# Substitutions in a nanobody modelled against FliT

The starting design is a 124-residue nanobody (VHH) set against a largely helical surface of the flagellar protein FliT from Clostridium. The structures and outcomes here are computed predictions, plausible but untested by experiment. Numbering runs sequentially along each chain.

Target: MKLDLERDMENLRDVTCELIDKLQKNDYDALENLMDERQKLLDNLEKLHCTKERYRDAIDQFQVITFQQKLSKIMAEKKHKLREKIDDISRRKSLTKGYNKHIGASIFSKKI

Starting design: QVQLVESGGGLVQAGGSLRLSCAASERIISFLYVGWFRQAPGKEREFVAAIEVFEEDTDYADSVKGRFTISRDNNKNTISLQMNSLKPEDTAVYYCAATRKDTDPRPEEGYDHWGQGTQVTVSS

Predicted complex (target, then binder):
Amino acid sequence: MKLDLERDMENLRDVTCELIDKLQKNDYDALENLMDERQKLLDNLEKLHCTKERYRDAIDQFQVITFQQKLSKIMAEKKHKLREKIDDISRRKSLTKGYNKHIGASIFSKKI
Amino acid sequence: QVQLVESGGGLVQAGGSLRLSCAASERIISFLYVGWFRQAPGKEREFVAAIEVFEEDTDYADSVKGRFTISRDNNKNTISLQMNSLKPEDTAVYYCAATRKDTDPRPEEGYDHWGQGTQVTVSS
Repeated sequence: MKLDLERDMENLRDVTCELIDKLQKNDYDALENLMDERQKLLDNLEKLHCTKERYRDAIDQFQVITFQQKLSKIMAEKKHKLREKIDDISRRKSLTKGYNKHIGASIFSKKI
Repeated sequence: QVQLVESGGGLVQAGGSLRLSCAASERIISFLYVGWFRQAPGKEREFVAAIEVFEEDTDYADSVKGRFTISRDNNKNTISLQMNSLKPEDTAVYYCAATRKDTDPRPEEGYDHWGQGTQVTVSS
């Protein structure tokens, strides 16, 4: 049924936009549920037996690519900003304590 | 199918303030950019301000920079334009516009959805 394709594509866009907004606000409370919902929609879309043209038309109608690209950029930026913050904290702690020894990127090992 | 509705226009004396709001029939987070444009009588429509919806990065025309502030109001699902220190040259019809395209937000050609406009008149 055509309602399944277009419905799932619209829901995919809406969940993707919600994920982008939550990540931008550093609001992680709903992320697991939203990511699970998004994955379920992707799995359902993969199982649909529609023509390639119908898939392409629905992707274009709901701008799925645009928001997928935005989500990917924000996820990459968040990982980068976390790394920069960790490096900055290590540099400040070394200067504060007069610590000149470079312990390097072992911060993940030491934080456990 | 997207409907944008501007509000908050009116008559104000020079030096005064107005706050415009743009409401959408869909959630604001379904757009990538929202912008404000204006058209004075006998002139071409010009860019005023734009906001990237998620990062809330803003861009302003030189003529309004420092006086106007575009912002997202998450509680009301609106984009607002706070206009301070208004001048008679700010008199125009102000239009809200929105797009889902990842393009330059300054040219009006990048926007797919437009409001009907709200009149702002600044008397001397």

In CDR1, binder I29 rests on target C17, E18 and D21, and R27 pairs with target E18. In CDR2, F54 lies against target C17, I20, D21, F67 and K70, while E52 and E55 form salt bridges with K70. Framework R72 pairs with target D21. In CDR3, R100 touches target Q63 and F67 near the like-charged R13, and D102 pairs with target K73.

Each variant modifies the best design so far, the incumbent, and is compared with it. Substitutions are always in the binder.

## CDR1 and neighbouring loops

Changing I to R at position 29 and E to Y at position 55 gives a far poorer predicted binder. No reliable pose emerges. The pair replaces a compact hydrophobic contact with a long cation and removes a charged partner of target K70; either could be responsible.

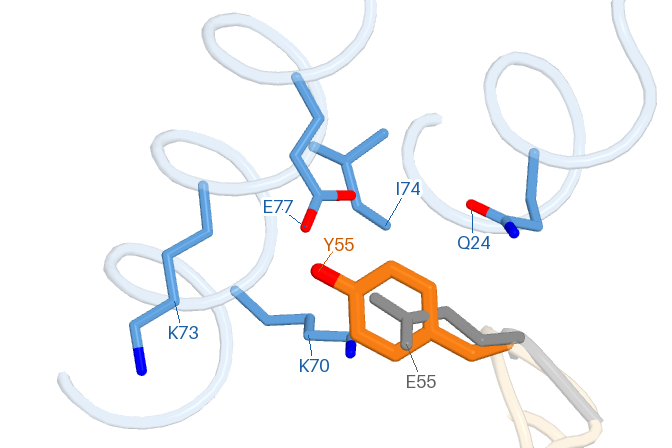
E to Y at position 55, overlaid on the earlier pose near target Q24, K70 and E77, with the old side chain gray, the new orange and target residues blue. Throughout, dashed lines are the polar contacts of just the one model drawn; the text counts only contacts that most of the models share.

With R to K at position 27 and I to V at position 29, the modelled interface improves, and this variant becomes the incumbent. K27 only grazes target E18, and the shorter V29 retains only target D21. Binder E26 gains a salt bridge with target R13, which may compensate for these losses.

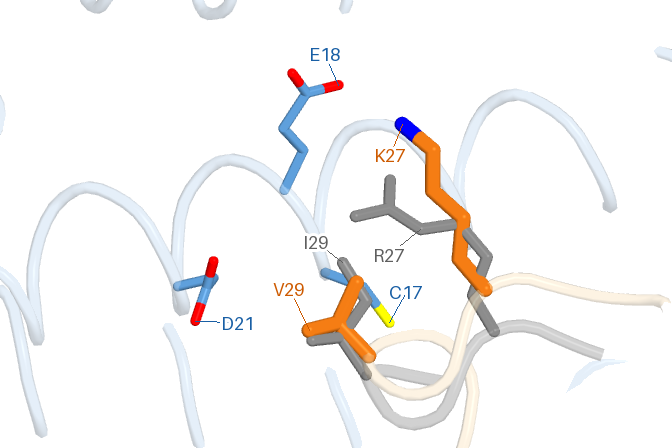
Substitutions to K27 and V29 beside target C17, E18 and D21.

Substituting F to M at position 31 and R to Y at position 100 is predicted to be very harmful. The model cannot place the variant with confidence. F31 only brushes target F67, whereas R100 contacts target R13, Q63 and F67, but the two effects cannot be separated.

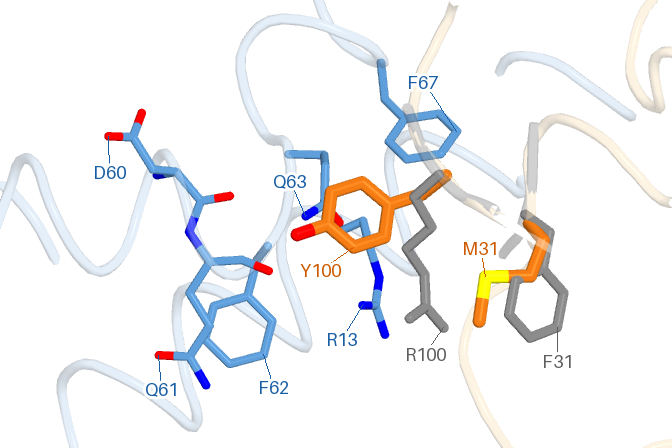
Substitutions to M31 and Y100, overlaid on the earlier pose near target R13, Q63 and F67.

S to H at position 30 is predicted to be harmless but brings no clear gain. Serine merely skims target D14, C17 and F67; histidine reaches D14, lying against it and forming a hydrogen bond. This contact is not enough to displace the incumbent.

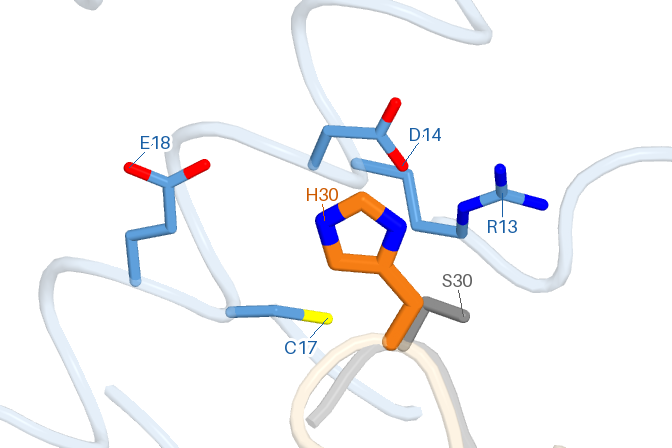
S to H at position 30 beside target R13, D14 and C17.

Combining V to I at position 29 with S to H at position 30 yields a better predicted binder, and both are carried forward. I29 recovers target C17 and E18, while H30 rests on target R13 and hydrogen-bonds to D14. Since histidine alone changes little, isoleucine's extra carbon appears to matter here, probably by filling space along the helix.

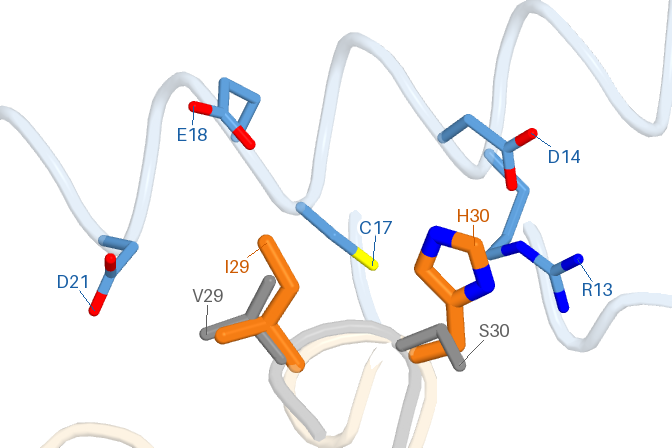
Substitutions to I29 and H30 beside target R13, D14, C17, E18 and D21.

## CDR1 and CDR3 across the target helices

The modelled interface deteriorates with I to T at position 29 and R to H at position 100. The smaller, polar T29 loses target C17 and E18, and H100 keeps target Q63 but loses F67. The incumbent's salt bridge from K27 to target E18 also disappears. Reduced coverage at both sites may explain the decline.

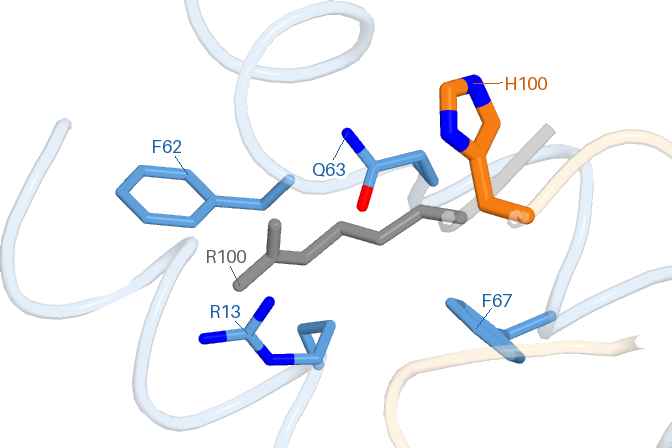
R to H at position 100 near target R13, Q63 and F67.

H to L at position 30, with R to Y at position 100, makes a poorer predicted binder. The nanobody adopts a different pose, with L30 on target L42 and Q68, and Y100 on target I65 and Q69. Leucine cannot make histidine's hydrogen bond to target D14, which may help hold the original arrangement.

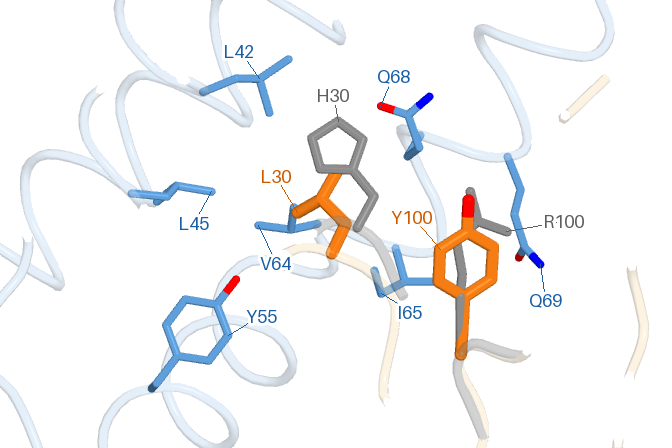
Substitutions to L30 and Y100, with the old binder overlaid on the new pose near target L42, I65, Q68 and Q69.

Together, L to I at position 32 and D to T at position 102 are predicted to be harmful. I32 touches target T66 and F67 as well as K70, but binder R100 loses F67. Position 102 by now only grazes target T66, with either side chain. Wider contact at position 32 may come at a neighbour's expense.

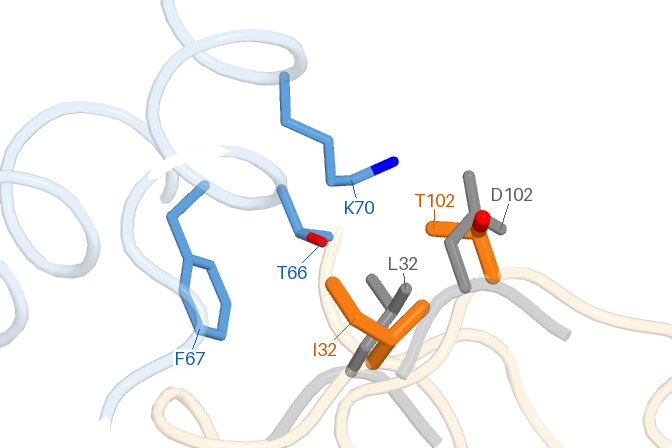
Substitutions to I32 and T102 beside target T66, F67 and K70.

F to H at position 31 with L to I at position 32 also gives a poorer predicted binder. Position 31 stays marginal to target F67. I32 again spreads onto target T66 and F67, and binder R100 again loses F67; binder E55 also loses its salt bridge with target K70. The repetition suggests that a β-branched residue fits poorly here, although isoleucine is not tried alone.

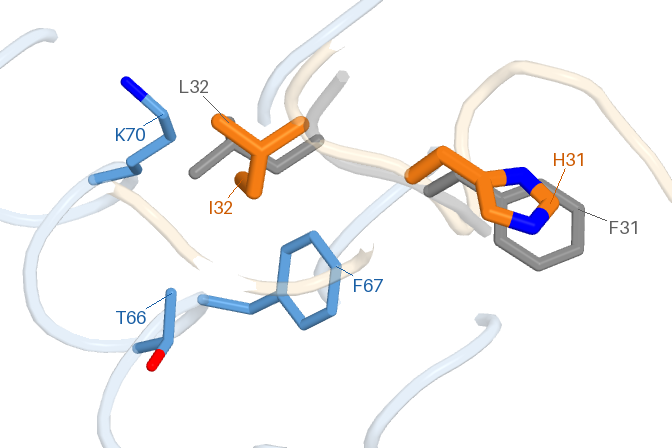
Substitutions to H31 and I32 beside target T66, F67 and K70.

With R to A at position 100, the modelled interface improves, and the variant becomes the incumbent. Alanine still touches target Q63 and F67, without placing a positive charge near target R13. Relief of repulsion is a likely reason. Small size may also count, since the variants with tyrosine or histidine here fare worse, albeit alongside other substitutions.

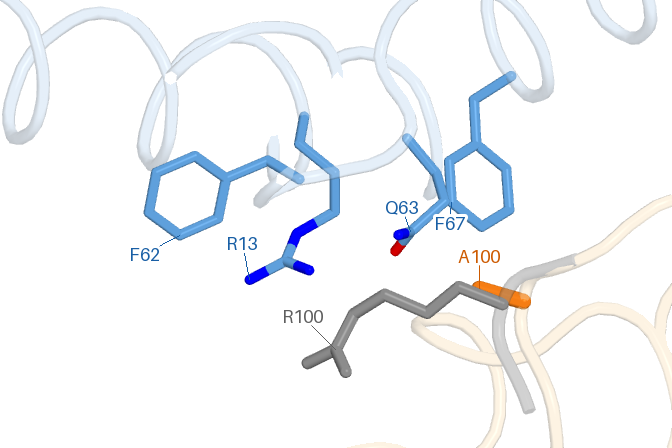
R to A at position 100 near target R13, Q63 and F67.

## The surface around target D21 and F67

I to L at position 29 and F to L at position 54 produce a much poorer predicted binder, with no dependable pose. In the incumbent, I29 covers target C17, E18 and D21, and F54 spans target I20, D21, F67 and K70. Both replacements remain hydrophobic, suggesting that shape matters at one or both sites.

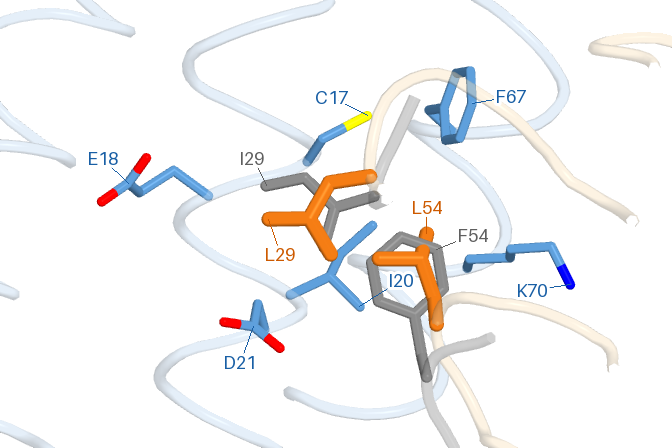
Substitutions to L29 and L54 among target C17, I20, D21, F67 and K70.

The modelled interface deteriorates sharply on changing I to A at position 29 and H to L at position 30. The binder's placement becomes uncertain. Alanine has little bulk to lay against target C17, E18 and D21, and leucine cannot hydrogen-bond to target D14, so two adjacent anchors are probably weakened together.

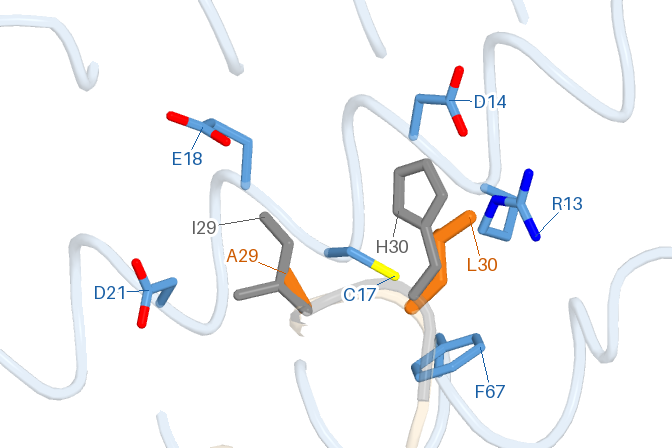
Substitutions to A29 and L30, overlaid on the earlier pose near target D14, C17, E18 and D21.

K to N at position 27 plus I to N at position 29 is predicted to be strongly harmful. N27 makes no lasting contact where lysine pairs with target E18, and N29 keeps only target D21. Short, neutral amides seem to replace neither the charge nor the hydrophobic bulk.

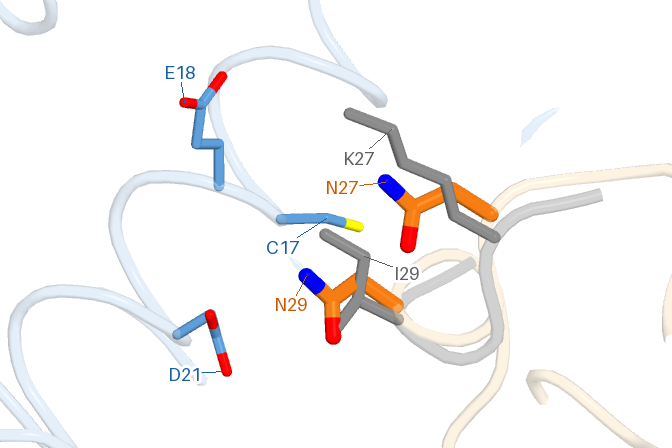
Substitutions to N27 and N29 beside target C17, E18 and D21.

F to L at position 31 leaves the modelled interface about as good as before, and the incumbent stands. Both side chains just brush target F67, consistent with a peripheral site. Elsewhere, binder E26 gains a salt bridge with target R13 while K27 loses its own with target E18.

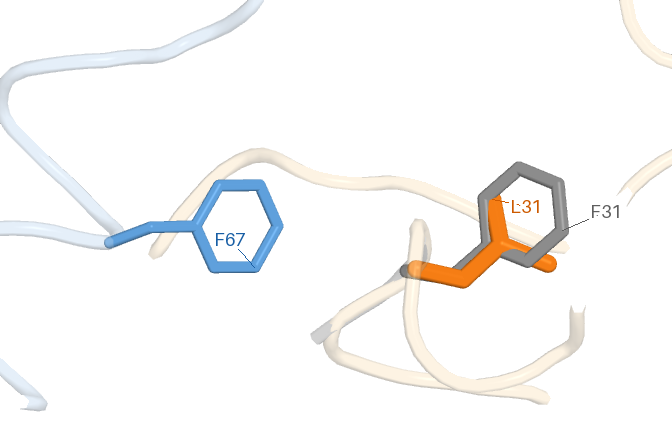
F to L at position 31 beside target F67.

Changing F to Y at position 54 and A to R at position 100 gives a far poorer predicted binder. Y54 keeps phenylalanine's contacts with target I20, D21, F67 and K70, and R100 restores the like charge near target R13. The loss looks larger than arginine's earlier cost, so the added hydroxyl may also be unfavourable, though the contacts do not show why.

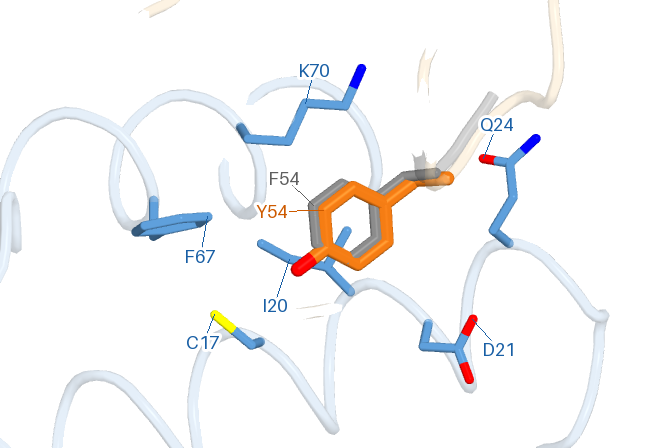
F to Y at position 54 among target I20, D21, F67 and K70.

L to P at position 32 is predicted to be very harmful. No credible pose is found, even though leucine only grazes target T66 in the incumbent. Proline restricts the backbone and lacks an amide hydrogen, so it may distort CDR1.

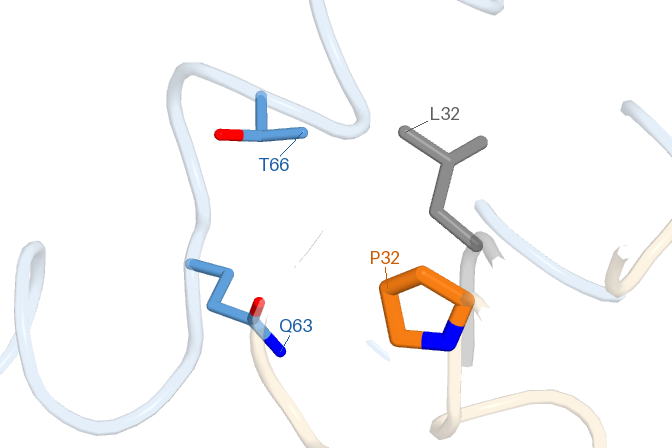
L to P at position 32 near target Q63 and T66.

## What the predictions favour

The best design carries R to K at position 27, S to H at position 30 and R to A at position 100. It is a far better predicted binder than the start, with a confidently modelled interface.

Final design: QVQLVESGGGLVQAGGSLRLSCAASEKIIHFLYVGWFRQAPGKEREFVAAIEVFEEDTDYADSVKGRFTISRDNNKNTISLQMNSLKPEDTAVYYCAATAKDTDPRPEEGYDHWGQGTQVTVSS

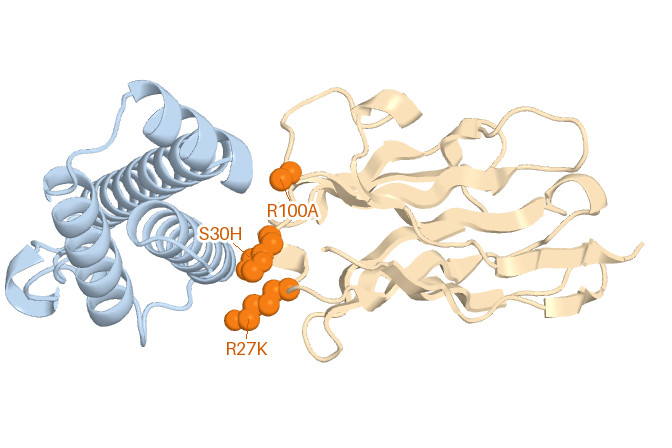
The final complex, with the target pale blue, the binder pale orange and side chains that differ from the start as orange spheres.

The predictions favour two hydrophobic anchors: isoleucine at position 29 against target C17, E18 and D21, and phenylalanine at position 54 between target I20 and F67. Position 30 suits histidine, which hydrogen-bonds to target D14, when paired with I29. Position 100 suits a small, uncharged side chain against target Q63 and F67.

Complementary charges surround these contacts: binder K27 with target E18, binder R72 with target D21, and binder E52 and E55 with target K70, although their individual contributions are not isolated. Position 31 tolerates leucine.

The predictions argue against positive charge at position 100 and proline at position 32. On the weaker evidence of paired substitutions, they also disfavour bulky rings at position 100, isoleucine at 32, polar or very small residues at 29, and leucine or tyrosine at 54.